# Designing a minibinder for a bacterial TIR domain

A loop tyrosine, offering a broad aromatic face beside a helix, marks this site on the target, a bacterial TIR domain-containing protein. The binder is a 66-residue miniprotein with three helices.

Target sequence: MCIAAFGSSAPPEEGKWRVARLNVFVSFEFDKDENLRGSFYAQAKRHTRHRIGDYSLSEAYKAREWKAKAKAAIRRCDAVVVLIGEDTHNAPGVRTEVDIAQSLGKPILQVRPQKRSYPGLHWLDDPIPWKWERIEDWLDEL

Starting binder: QDLLEATKEKFADKIFDELEKEFPEFFEKGSDEDFPDEQKKKFNKRLQKLMKKYEKIFEKFVKKQQ

In silico complex, binder last:
């Protein structure tokens, strides 16, 4: 909330969150990188004020209509985070989700485990290290 | 449909609440560097077991809604 001190001498209100809470879609290679996703969601509980997309009970990538479900989910989100594992740059599901996000104009962040040199998707901005301070700063600047 | 999605979210919250009790360090860390491979393996096995447990509970919930 912008300050409403219209000539008032009242002390400033303690700052409320001025950046809207964002909804974040997490893209990852389901068959190989479930470990990354689990750790990411656990840490998110303590390290971000933003809403990290629903940790669904594993049905999105198995459904016959998964692309339509992914598009609907990404449309409802403000940003997409791609978790970079060893083979993510070759993952067709991740590629599809990134293509959807780009077509919808959603910002995309690539996050890579520290001390790994896994390639990201080469046409996107370079991955950042898996540090929640860096991830939160990126989200807050949207 | 909205009820089903809200219920999935509630079950996901329960899963991670249980994980937090058993593996609080995975929630406290703000980065990935400090997870020994053995601990990651234990965490992920427990996560998968909890997901299967709550998937069965969710299936029963869906059947009762029909």

At the start, binder helices 1 and 3 meet over that tyrosine, target Tyr55. Helix 2 lies against target Ala42, Lys45 and Arg46, and the following loop reaches target Gln114 and Trp130. Every structure and outcome here comes from a predictive model, and nothing was measured. Each trial edits the template, meaning the best design so far.

1. What does E9Q + F43H do? It is predicted to destabilize the complex severely. In the template, binder Glu9 forms a salt bridge with target Arg51, and binder Phe43 rests on target Gly38. The edits remove a charge and make a ring more polar. The variant cannot be placed reliably, and either edit could be responsible.

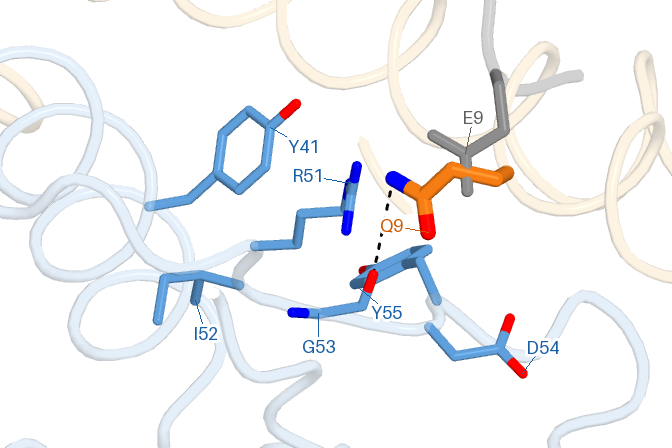
E9Q is shown near target Arg51, Asp54 and Tyr55, with the old side chain gray, the new one orange and target residues blue. Here and below, any dashes link polar atoms that lie close in one sampled model; the description keeps to bonds found in a majority of the models.

2. How does G30M + D32L + E33H fare? It gives a far poorer predicted binder with no dependable pose. Binder Gly30 normally shares a backbone hydrogen bond with target Trp132, while binder Asp32 and Glu33 meet target Gln114. Replacing a flexible glycine and two acids may disturb the loop's fit.

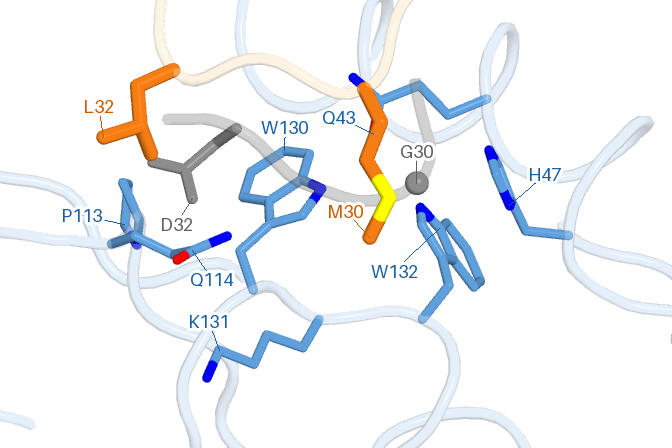
D32L and G30M are shown with target Pro113, Gln114, Trp130 and Trp132.

3. What follows from F27Q + K29T + E33Q? The result is a much poorer predicted binder, and its position is uncertain. The template's Phe27 lies against target Ala42, Lys45 and Arg46. Glutamine probably covers their nonpolar portions less well, though the two loop edits may also contribute.

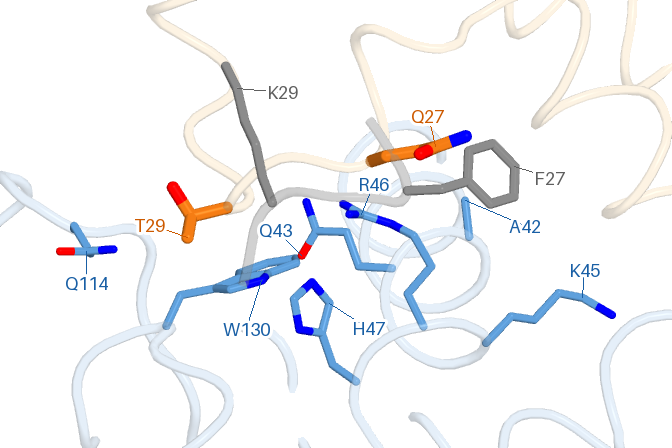
F27Q and K29T appear beside target Ala42, Lys45, Arg46 and His47.

4. What is the effect of F26V + K29S + E33D? It is predicted to stabilize the complex and becomes the template. Binder Ser29 keeps the backbone hydrogen bond to target His47 and adds one to target Gln43. The shorter acid, Asp33, now hydrogen-bonds to target Gln114, while binder position 26 remains peripheral. The new bonds plausibly explain the gain.

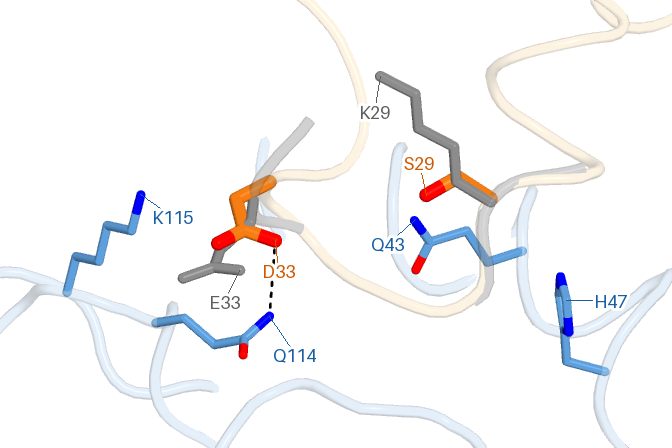
K29S and E33D are shown with target Gln43, His47 and Gln114.

5. Where does E9K + D32Y + E55G lead? Predicted stability is essentially unchanged, so the template stays. Binder positions 9 and 55 lose their contacts. Binder Tyr32 gives up aspartate's bonds to target Gln114, but still lies against target Pro113 and Trp130 and hydrogen-bonds to target Asn35. Gains and losses may cancel.

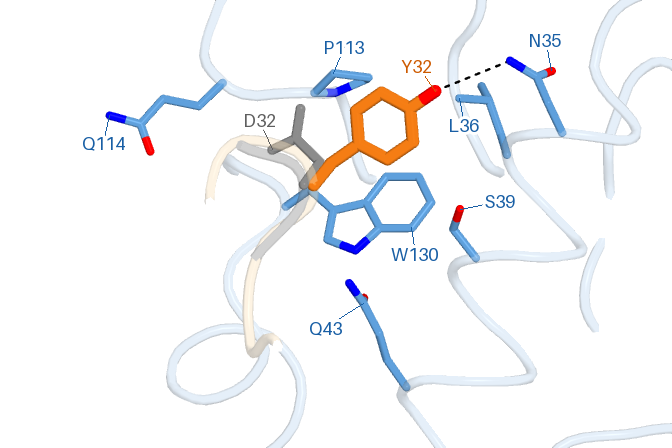
D32Y is shown among target Asn35, Pro113, Gln114 and Trp130.

6. What comes of K8E + E55S? This is a better predicted binder, and both edits are carried forward. Where binder Lys8 only grazed target Ser56 and Glu59, Glu8 settles against target Ser56 and Leu57 and hydrogen-bonds to the latter's backbone. Binder Ser55 still touches Leu57 but drops a bond to target Ser58. Closer engagement by helix 1 may outweigh that loss.

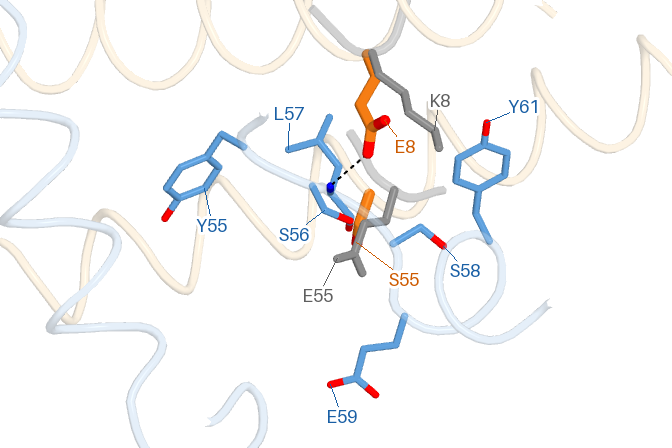
K8E and E55S appear with target Ser56, Leu57, Ser58 and Glu59.

7. How does the complex respond to D13W + F16W? The pair is predicted to destabilize it greatly. Binder Phe16 fits among target Gly38, Tyr41, Ala42, Lys45 and Tyr55. Trp16 gains a hydrogen bond to target Asp54 but leaves Gly38 and Tyr55, suggesting that the larger ring fits badly. Binder Trp13 finds no lasting partner.

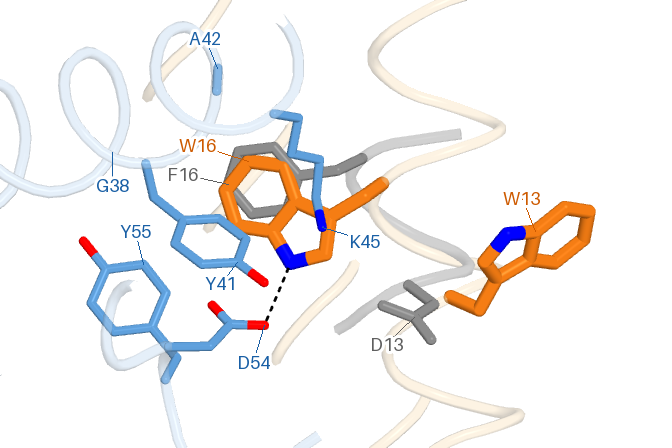
F16W and D13W are shown with target Tyr41, Lys45, Asp54 and Tyr55.

8. What about S31L + D32S + Q48N? It makes a far poorer predicted binder that cannot be placed with confidence. The template's Ser31 touches target Lys131, its Asp32 bonds to target Gln114 and Trp130, and its Gln48 bonds to target Asn35. The shorter side chains at binder positions 32 and 48 may fall short of their partners.

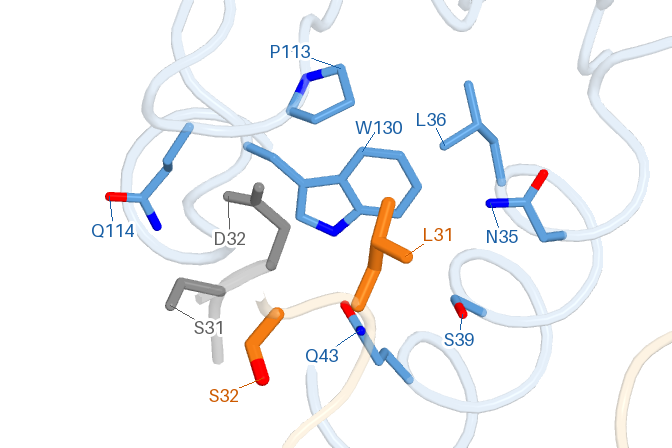
D32S and S31L appear near target Gln43, Pro113, Gln114 and Trp130.

9. What happens with M51P + V62W? These helix 3 edits are predicted to destabilize the complex sharply. Binder Met51 covers target Tyr55 and Leu57, whereas Pro51 holds neither. Although binder Trp62 reaches target Lys69, the binder shifts and its Glu8 loses its contacts. Proline, which lacks a backbone NH, probably distorts the helix.

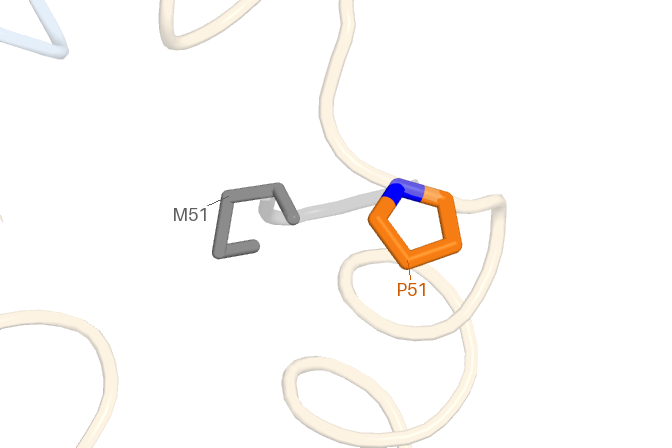
M51P is shown with the old binder laid onto the new pose.

10. How does D32T + F43D turn out? It is a much poorer predicted binder, with no reliable placement. The template's Phe43 covers target Gly38 and Ala42, a nonpolar patch where burying aspartate would probably be costly. Branched threonine may also fit poorly where binder Asp32 meets target Gln114 and Trp130.

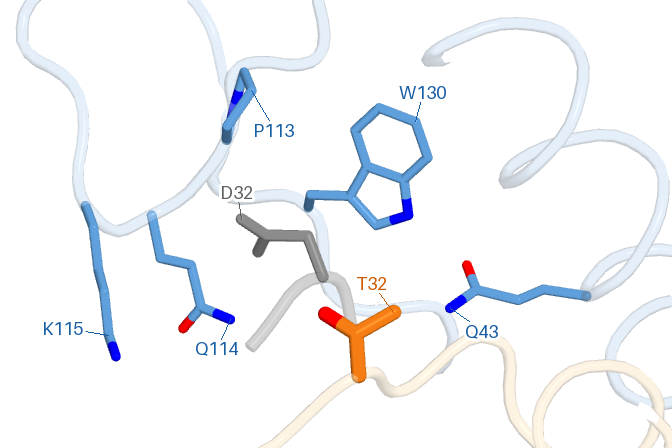
D32T is shown near target Pro113, Gln114 and Trp130, with the variant laid onto the earlier design's pose.

11. What does F16M + S29N + Q48S bring? It is predicted to destabilize the complex strongly. Binder Met16 retains target Tyr41, Ala42 and Lys45 but loses Gly38 and Tyr55, perhaps for want of a flat ring. Binder Asn29 preserves the backbone bonds, while Ser48 loses the hydrogen bond to target Asn35, another possible cost.

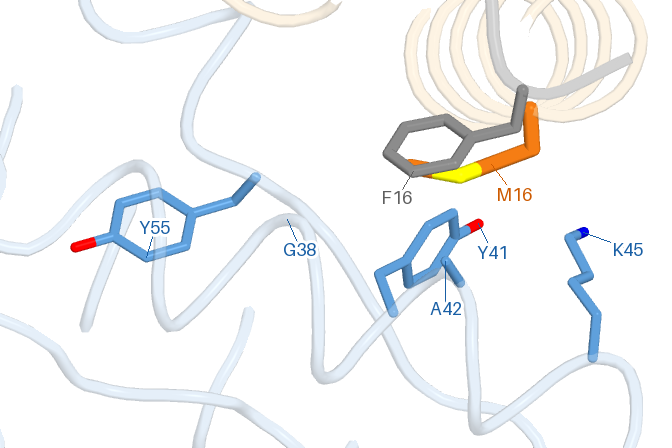
F16M appears among target Gly38, Tyr41, Ala42, Lys45 and Tyr55.

12. How does L4I + F43L compare with the template? It is a far poorer predicted binder. Binder position 4 has no lasting contact before or after, which points toward the other edit. Binder Leu43 no longer covers target Gly38 and Ala42, and binder Phe16 and Leu47 also lose Gly38. Hydrophobicity alone seems insufficient here, since small target residues may need a broad ring to reach them.

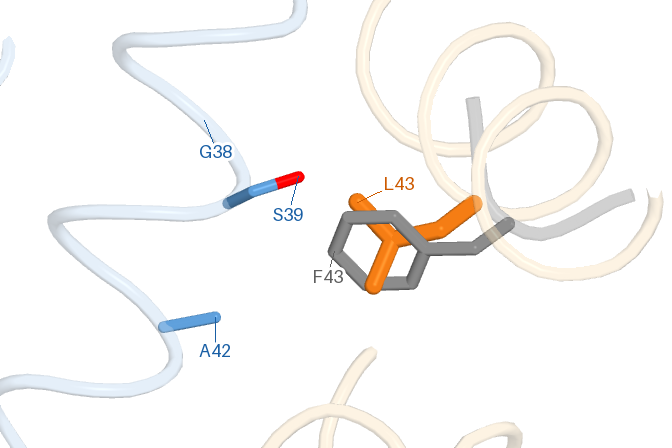
F43L is shown with target Gly38, Ser39 and Ala42.

13. What results from E20Q + F58T + Q66Y? The set is predicted to destabilize the complex markedly. Neutral binder Gln20 loses the salt bridge to target Arg46, and binder Thr58 only brushes target Leu57, which phenylalanine covered. Either loss could matter. Binder position 66 stays out of the interface.

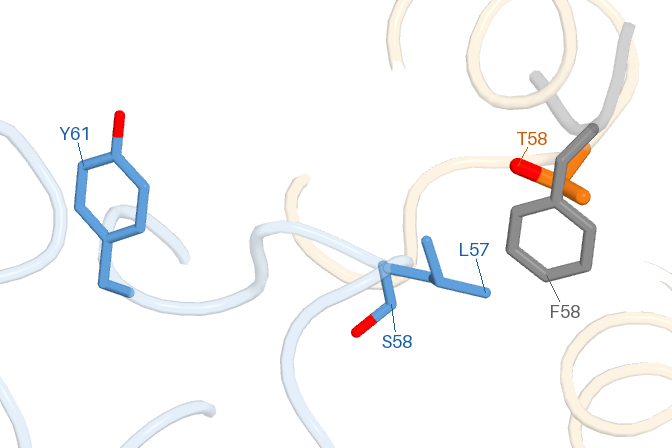
F58T appears beside target Leu57, Ser58 and Tyr61.

14. What does E20Y + V26Y change? It yields a much poorer predicted binder. Binder Tyr20 trades the salt bridge with target Arg46 for a hydrogen bond, and binder Tyr26 bonds to target Ser39. Meanwhile, binder Phe27, Ser29 and Asp32 lose contacts with target Arg46, Gln43 and Gln114, respectively. The added bulk may displace its neighbors.

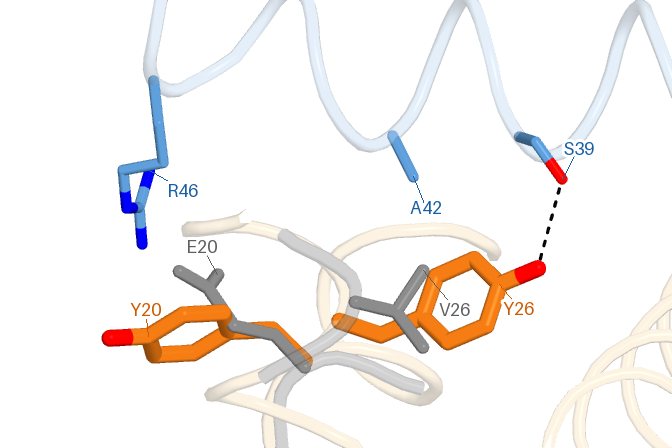
V26Y and E20Y are shown with target Ser39, Ala42 and Arg46.

15. What is the outcome of F16V + D33P? It is predicted to destabilize the complex severely. The small Val16 of the binder keeps only target Tyr41 and Lys45. Binder Pro33 leaves target Gln114 for Ser39, and binder Glu28 loses its salt bridge to target Arg46. Both the central packing and the loop appear to suffer.

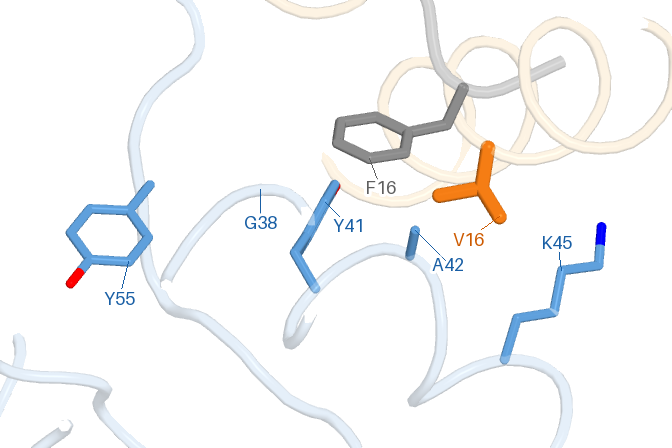
F16V is shown among target Gly38, Tyr41, Ala42, Lys45 and Tyr55.

16. How does F35V + M51F perform? It is a better predicted binder and becomes the template. Binder Phe51 covers target Tyr55 and Leu57 as methionine did, and binder Ser55 now hydrogen-bonds to that leucine's backbone. Binder Val35 gives up a marginal contact with target Gln43. A rigid ring may suit the tyrosine better, though neither edit is tested alone.

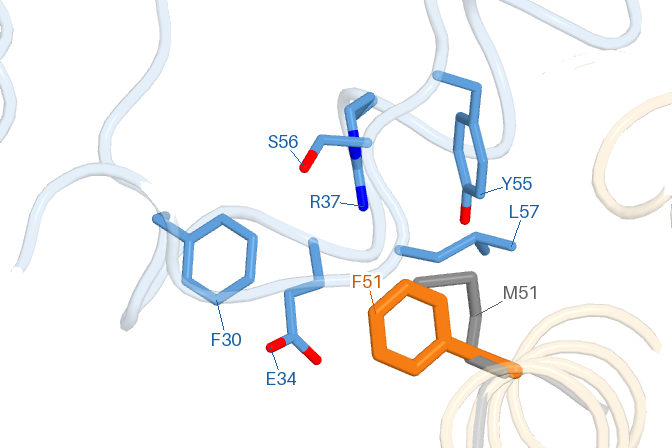
M51F appears with target Phe30, Arg37, Tyr55 and Leu57.

17. What does E28K + F43S + F51M do? It is predicted to destabilize the complex greatly, leaving no trustworthy pose. Binder Lys28 reverses the charge that paired with target Arg46, Ser43 removes the ring over target Gly38 and Ala42, and binder position 51 reverts to methionine. Their separate costs are unknown.

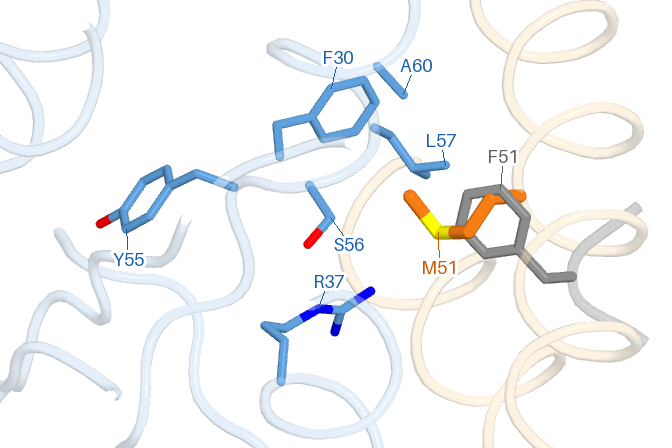
F51M is shown near target Phe30, Arg37, Tyr55 and Leu57.

The best design comes from trial 16 and is a far better predicted binder than the start. It carries K8E + F26V + K29S + E33D + F35V + M51F + E55S.

Final binder: QDLLEATEEKFADKIFDELEKEFPEVFESGSDDDVPDEQKKKFNKRLQKLFKKYSKIFEKFVKKQQ

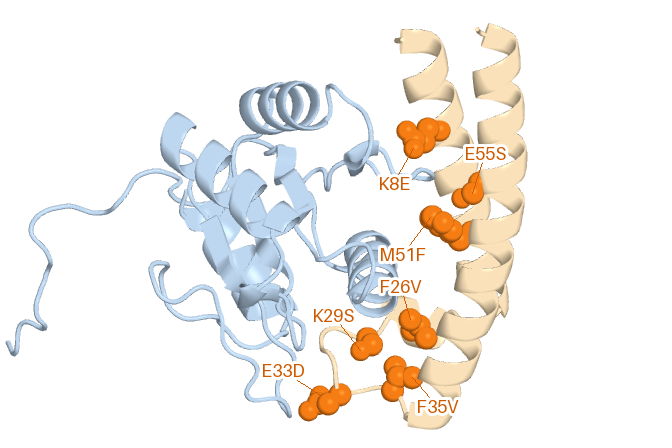
The final complex is shown with the target pale blue, the binder pale orange and side chains that differ from the start as orange spheres.

The predictions favor a binder that covers the target's nonpolar patches with phenylalanines: Phe16 between target Tyr41 and Tyr55, Phe43 over target Gly38 and Ala42, Phe27 along target Lys45 and Arg46, and Phe51 and Phe58 at target Leu57. Around these, they favor acids at binder positions 20 and 28 to pair with target Arg46, and binder Glu8 and Ser55 to bond with the backbone of target Leu57.

In the binder's loop, the favored residues are small or polar: Ser29, Gly30, Ser31, Asp32 and Asp33 hydrogen-bond to target Gln43, His47, Gln114, Trp130 and Trp132, although tyrosine appears tolerated at binder position 32. Because the edits come in groups, each preference is an inference. On the binder, the predictions argue against resizing Phe16, replacing Phe43, removing the acids facing target Arg46, and putting proline into helix 3 or the contact loop.